# Side-chain swaps in a nanobody modeled against prefoldin subunit 6

The target was prefoldin subunit 6 from Basidiomycota.

Target sequence: MASLEAQYQAGTAEYSKLQADYSKAVAHRQRLDAQQSESQAVQKEFATLTPDNSVYKLVGPVLLKQDPTEAKANVEKRLQFINSEIERVEGNLKELDANLDKKKMDLVYIQTQLKQKQETQQQLLTGGGAEVKSKSSAVAV

Starting nanobody, numbered sequentially along the chain: QLQLVESGGGLVQAGGSMRLSCAASRNISYLAAGWHRQAPGKQRELVAKIDGGIASYADSVKGRFTISRDNTKNTVYLQMNSLKVEDTAVYYCAARYRRESPTYWGQGTQVTVSS

Predicted structure:
Amino acid sequence: MASLEAQYQAGTAEYSKLQADYSKAVAHRQRLDAQQSESQAVQKEFATLTPDNSVYKLVGPVLLKQDPTEAKANVEKRLQFINSEIERVEGNLKELDANLDKKKMDLVYIQTQLKQKQETQQQLLTGGGAEVKSKSSAVAV
Amino acid sequence: QLQLVESGGGLVQAGGSMRLSCAASRNISYLAAGWHRQAPGKQRELVAKIDGGIASYADSVKGRFTISRDNTKNTVYLQMNSLKVEDTAVYYCAARYRRESPTYWGQGTQVTVSS
Repeated sequence: MASLEAQYQAGTAEYSKLQADYSKAVAHRQRLDAQQSESQAVQKEFATLTPDNSVYKLVGPVLLKQDPTEAKANVEKRLQFINSEIERVEGNLKELDANLDKKKMDLVYIQTQLKQKQETQQQLLTGGGAEVKSKSSAVAV
Repeated sequence: QLQLVESGGGLVQAGGSMRLSCAASRNISYLAAGWHRQAPGKQRELVAKIDGGIASYADSVKGRFTISRDNTKNTVYLQMNSLKVEDTAVYYCAARYRRESPTYWGQGTQVTVSS
């Protein structure tokens, strides 16, 4: 069995790791917002195309004309991927929130037990010193 | 980008009730949400917050205001009952990651309570 002090140290390390993982997931979620917005803007532009408009792709230093139907399909596939990643990251954030809440409750419990242990130990040391002084005074009577 | 749009504000008589709505442009179930208000000539103050299903309130509105959220509609509500003239303010919706700053803000909706 690990001591309360060792359990507390291990728990704080785990809590810190969960917080770091949460921050990474937040950053990832924000990047997906930007990617979604970019791809939605391209999709909106494609919806305004007429037969007279052309779509080009930069391949190295060269602009190559593209099939508009294929270009639209590629943007749609990209949006489907981005949306599935958003769902996955939101699920991860919910799980990390739950784990962080649980770990915080576990740490509060251990901290309370450590405080109780310290108070009990302090009472024994103070009581021992006071008792010694009290017995010396009583003998003088 | 997350966008928040408040609605439901307006003129109401003292003692009356009003419900504010905050529509989010996407799912915000993983965020903490709140309402702030700014009365003329005063600093913006927190009115109500909901985080992980737990609501908290400023002392001045406890028992009169209720914050809630409907995650299926991406909407946060503030039910305001027993309104007082001092509740007159612009009310702002806010959202944030539960473990992080910064906060996202709406544009605000005016609430005016007449005597």

All structures and binding outcomes described here were predicted from modeled complexes of the two proteins, and none was measured.

1. The first candidate carried E100->L in CDR3, where the glutamate had rested against target Y22 and S23 and formed a hydrogen bond with the serine. In the model, the swap appeared to leave the nanobody no better or worse at binding, and the starting design remained the incumbent. The leucine lay against target V26, while new hydrogen bonds joined the backbone of binder Q1 to target Q36 and binder Y30 to target E90. These gains may have offset the lost contacts.

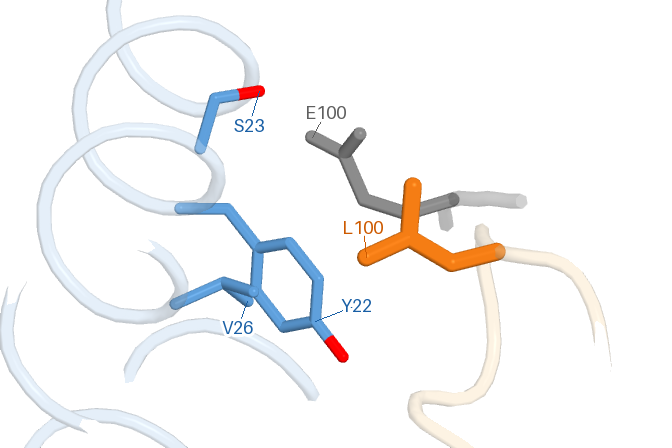
The E100->L swap is shown with target Y22, S23 and V26, with the old side chain in gray, the new one in orange and target residues in blue. These views use one predicted model apiece and draw its polar contacts as dashes; some don't hold up in repeat predictions, and the text doesn't count them.

2. The swap S29->H replaced a CDR1 serine that had no persistent contact with the target. Taken on its own, it was predicted to disfavor binding and was set aside. The variant could not be placed reliably on the target, so no contacts explained the loss. One possibility was that this part of the loop had too little room for an imidazole ring.

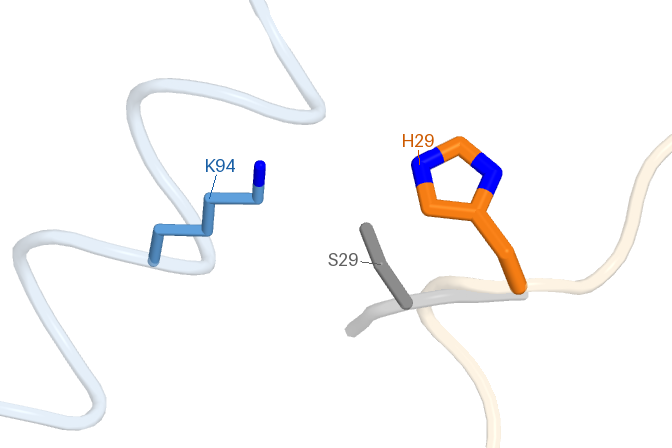
The S29->H swap is shown with target K94.

3. The candidate Y30->W/Y97->L changed two binder tyrosines: Y30 in CDR1 had lain against target R29 and E90, and Y97 in CDR3 against target V26 and Q30. The computed outcome was a loss of binding, and the incumbent stood. No dependable bound arrangement emerged. Either the bulkier indole at position 30 or the missing ring at position 97 could have spoiled the fit against the target's helices, but the pair did not separate these effects.

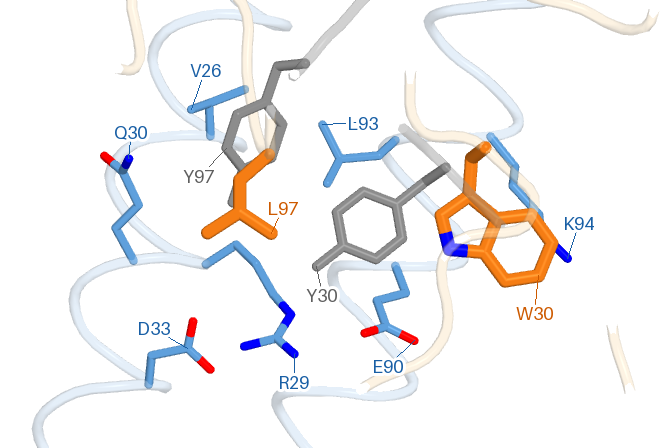
The Y30->W/Y97->L variant is laid onto the earlier design's pose, with target V26, R29, Q30, D33, E90, L93 and K94.

4. The swap R99->G removed a CDR3 side chain that had touched target Y22 and L100, hydrogen-bonded to the backbone of target D97 and formed salt bridges with target D97 and D101. It was predicted to leave binding about unchanged and was not adopted. The glycine made no lasting contact, and binder E100 lost its contact with target Y22 and its hydrogen bond to S23. However, binder R98 now lay against target Y22 and L100, and binder R26 gained a salt bridge to target E90. The neighboring arginine seemed to cover the vacated surface, which would explain how so well connected a residue could be dispensable.

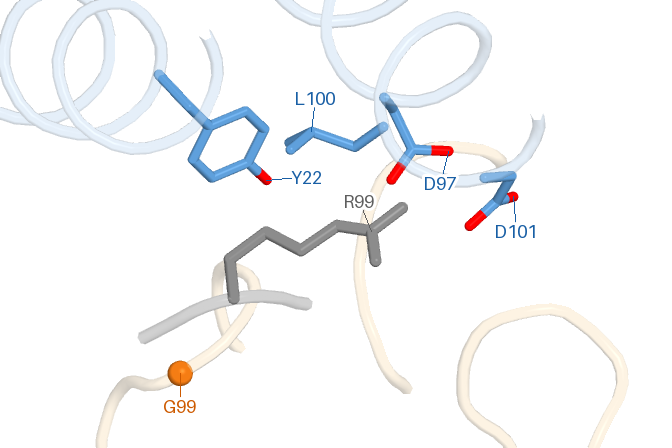
The R99->G swap is shown with target Y22, D97, L100 and D101.

5. Both swaps in R26->P/Y30->R fell in CDR1. Binder R26 had formed a salt bridge with target D33 while lying against the like-charged target R29, and binder Y30 had contacted target R29 and E90. Predicted affinity fell relative to the incumbent, which was retained. The modeled complex was too uncertain for contacts to be assigned. Proline could not keep the salt bridge and may have constrained the loop, while arginine at position 30 may have been repelled by target R29, but neither swap could be blamed individually.

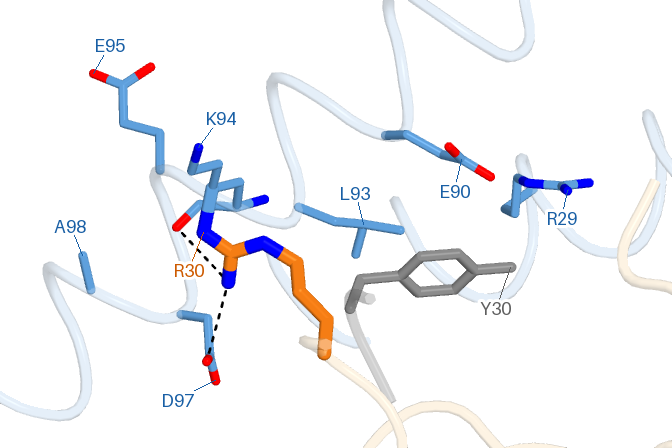
The Y30->R swap is shown with nearby target residues, including R29, E90, L93, K94 and D97.

6. The candidate Y97->I/R99->H altered CDR3, where binder Y97 had met target V26 and Q30, and binder R99 had engaged target Y22, D97, L100 and D101. The prediction marked the pair as a likely setback, and neither swap was kept. The model gave no trustworthy placement. Since removal of the R99 side chain had been tolerated, suspicion fell more on the isoleucine, although histidine might have carried a cost that glycine did not.

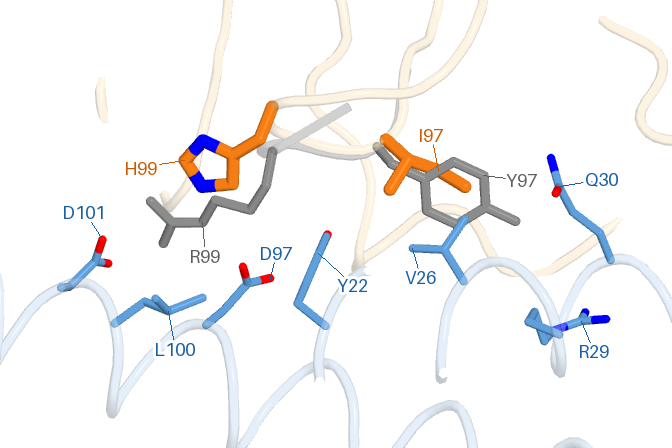
The Y97->I/R99->H variant is laid onto the earlier design's pose, with target Y22, V26, R29, Q30, D97, L100 and D101.

7. The swap R98->H replaced a CDR3 arginine that had made a backbone hydrogen bond to target Y22 and a salt bridge to target D97. In the model, it appeared to leave the nanobody worse at binding, so the arginine stayed. The variant's position on the target was unresolved. Histidine, being shorter and mostly uncharged at neutral pH, was probably a poor partner for this acidic stretch of helix.

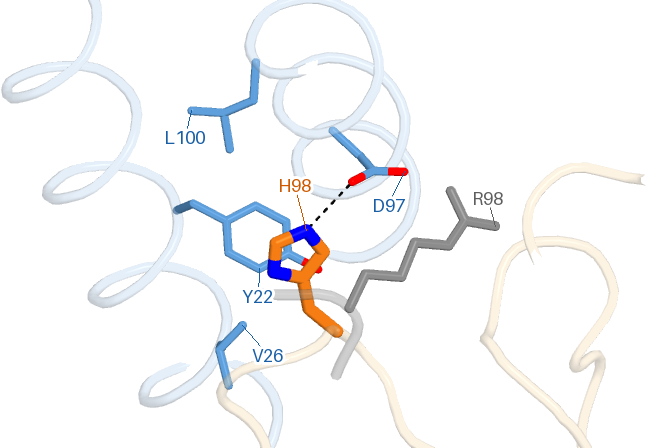
The R98->H swap is shown with target Y22, V26, D97 and L100.

8. The next candidate carried only Y97->I, replacing the CDR3 ring that had rested on target V26 and Q30. By itself, the swap was predicted to disfavor binding, and it was dropped. Again no reliable complex was obtained. The isoleucine was therefore sufficient for a predicted loss without R99->H. Hydrophobicity alone seemed inadequate here, perhaps because a short, branched side chain could not reproduce the reach and flat face of tyrosine.

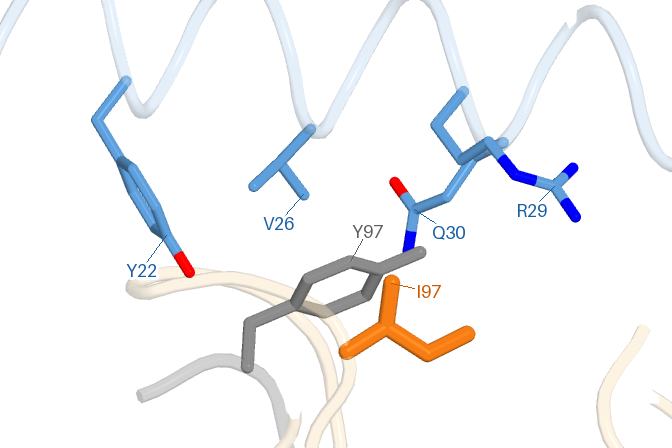
The Y97->I variant is laid onto the earlier design's pose, with target Y22, V26, R29 and Q30.

9. The swap Y97->D put a small acidic residue in place of the same tyrosine beside target V26 and Q30. The computed result was a loss of binding, leaving the incumbent unchanged. The model did not settle on a bound geometry. A carboxylate would be costly to bury against valine, and the shared outcome with isoleucine suggested that the site favored a large aromatic side chain.

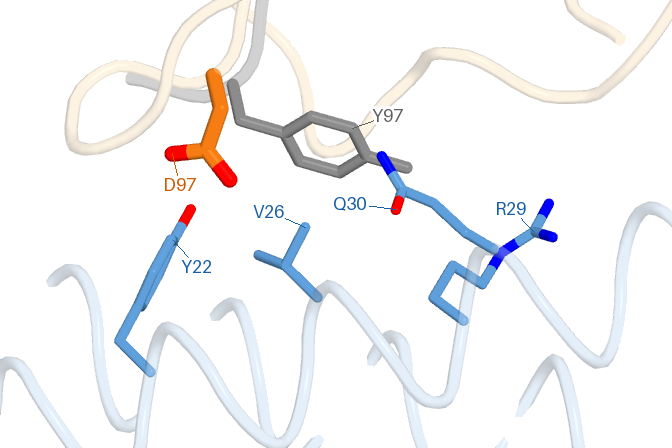
The Y97->D swap is shown with target Y22, V26, R29 and Q30.

10. The candidate Y30->F/A33->V removed the hydroxyl from binder Y30, which had touched target R29 and E90, and enlarged a CDR1 alanine that had no regular target contact. The pair was predicted to strengthen binding greatly and became the incumbent. Binder F30 lay against target E90, L93 and K94, whereas V33 still made no stable contact. Binder S29 gained a hydrogen bond to target K94 and binder E100 reached target V26, although binder R98 lost its salt bridge to target D97. CDR1 seemed to sit more favorably along the helix, but this candidate alone could not show which swap was responsible.

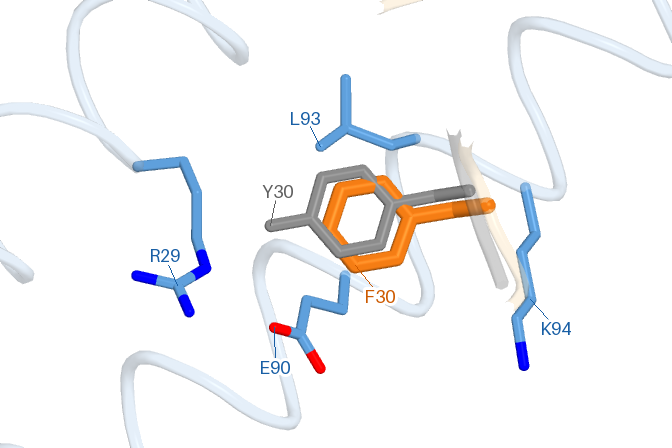
The Y30->F swap is shown with target R29, E90, L93 and K94.

11. The swap V33->A restored alanine while keeping F30, removing a valine that had not itself engaged the target. Predicted affinity fell sharply relative to the incumbent, so the valine was retained. The alanine likewise stayed clear of the target, yet other CDR1 contacts disappeared: binder R26 no longer leaned on target R29, and the hydrogen bonds from binder N27 to target E90 and from binder S29 to target K94 were lost. Valine thus appeared to act indirectly, possibly by filling space within the nanobody and supporting the loop in a shape that suited the target.

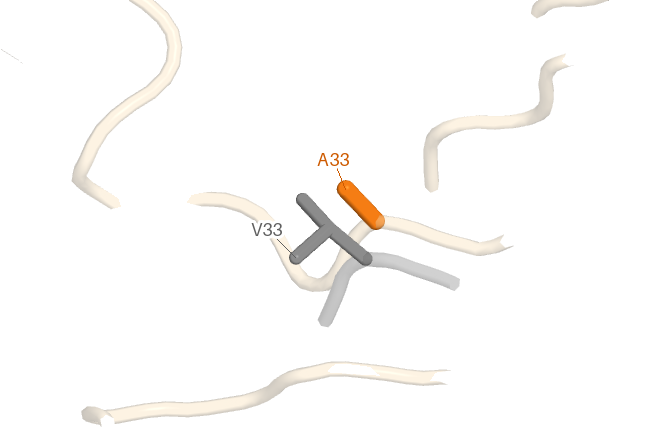
The V33->A swap is shown, with no target residue close enough to be drawn.

12. The candidate F30->K/E100->M changed both loops. Binder F30 had rested on target E90, L93 and K94, while binder E100 had touched target Y22 and V26 and hydrogen-bonded to S23. By prediction, the pair was likely a major setback, and it was discarded. No credible bound arrangement was found. Lysine would have replaced a ring with a flexible, charged chain near target L93 and K94, a plausible source of the loss. Leucine had earlier been tolerated at binder position 100, but a contribution from methionine could not be excluded.

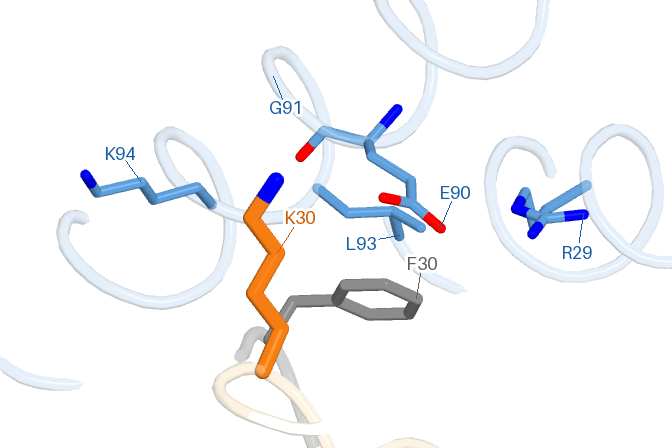
The F30->K swap is shown with target R29, E90, G91, L93 and K94.

13. The swap F30->Y returned the hydroxyl to the CDR1 ring lying against target E90, L93 and K94. In the model, it appeared to leave the nanobody better at binding, and this candidate became the incumbent. The tyrosine kept the same neighbors, and its hydroxyl may have suited the charged side chains around target L93. The design now differed from the start only by A33->V, which pointed to valine, rather than phenylalanine, as the source of the earlier predicted gain.

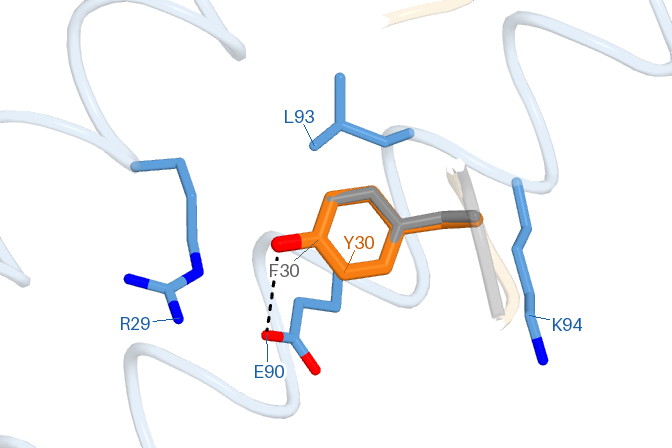
The F30->Y swap is shown with target R29, E90, L93 and K94.

14. The swap Y104->L replaced a tyrosine at the end of CDR3 that only grazed target Q30 in the incumbent. Taken alone, it was predicted to disfavor binding strongly and was rejected. The variant could not be positioned with any certainty, and so slight a contact did not explain so large a loss. The ring may instead have braced CDR3 against the body of the nanobody.

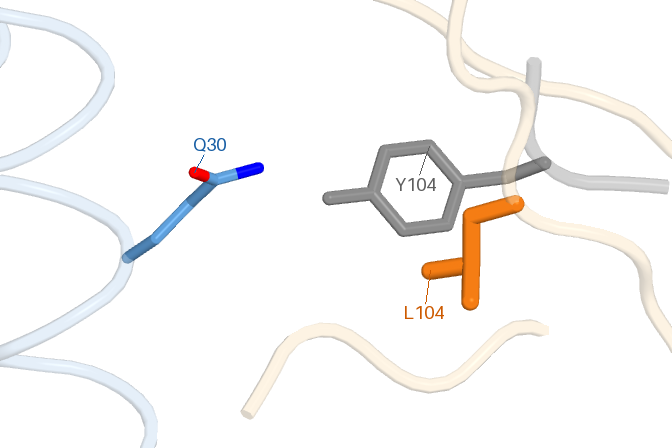
The Y104->L swap is shown with target Q30.

15. The swap S29->Q lengthened a CDR1 side chain that, in this incumbent, made only marginal contact with target K94. The computed outcome was a large loss of binding, and serine was kept. Glutamine also just brushed K94, and binder R26 gained a salt bridge to target E90, so the contacts did not account for the result. Together with the histidine candidate, it suggested that the loop needed a small residue at this position.

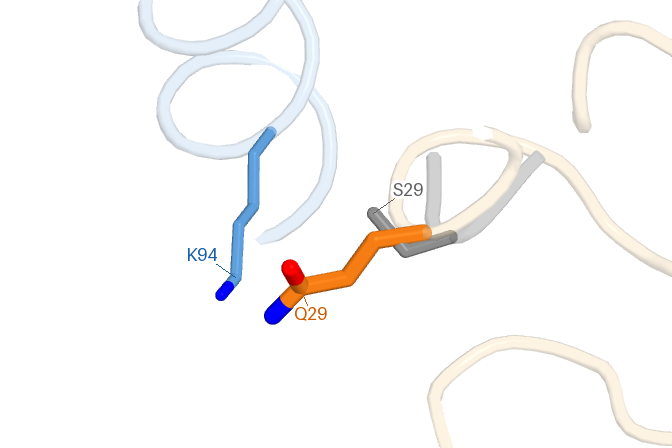
The S29->Q swap is shown with target K94.

16. The swap P102->D replaced a CDR3 proline that had no sustained contact with the target. It was predicted to strengthen binding and was carried forward. The aspartate made no sustained contact either, leaving the gain without a direct explanation at the interface. Releasing the proline's backbone constraint, or adding a negative charge near binder R98 and R99, may have favored the bound shape of the loop.

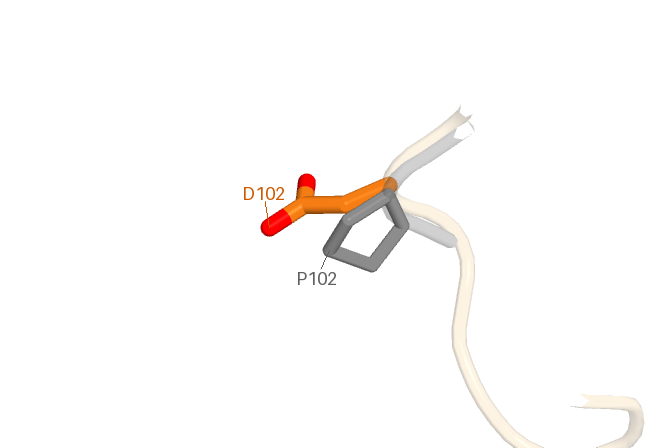
The P102->D swap is shown, with no target residue near enough to be drawn.

The best design overall carried A33->V/P102->D and was predicted to bind far better than the starting nanobody, with a confidently modeled interface.

Final sequence: QLQLVESGGGLVQAGGSMRLSCAASRNISYLAVGWHRQAPGKQRELVAKIDGGIASYADSVKGRFTISRDNTKNTVYLQMNSLKVEDTAVYYCAARYRRESDTYWGQGTQVTVSS

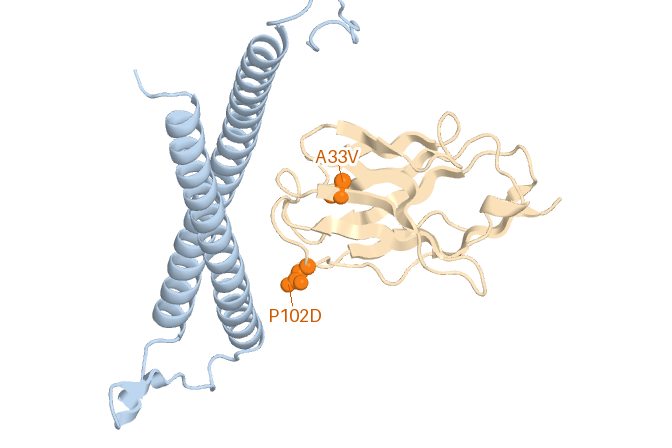
The whole final complex is shown with the target in pale blue, the binder in pale orange and the side chains changed by A33->V/P102->D as orange spheres.

Taken together, the predictions favored two binder tyrosines laid against the target's helices. In the final complex, Y97 rested on target Y22, V26, R29 and L93, while Y30 lay along target E90, L93 and K94 and hydrogen-bonded to R29 and E90. Polar contacts surrounded these rings, with binder R26, N27 and S29 meeting target D33, E90 and K94, respectively. Binder R98 and R99 supplied positive charge to target D97 and D101. Arginine was preferred to histidine at position 98, whereas glycine at 99 and leucine at 100 had each been tolerated in the starting design.

The predictions also favored valine at binder position 33, aspartate at 102 and tyrosine at 104, probably for their effects on loop shape, since they made little or no contact in the later designs. They argued against enlarging S29, shrinking V33 or replacing the ring at 97 or 104. At position 30, tyrosine was preferred to phenylalanine, while tryptophan, arginine and lysine remained suspect, although each had been tried only alongside another swap.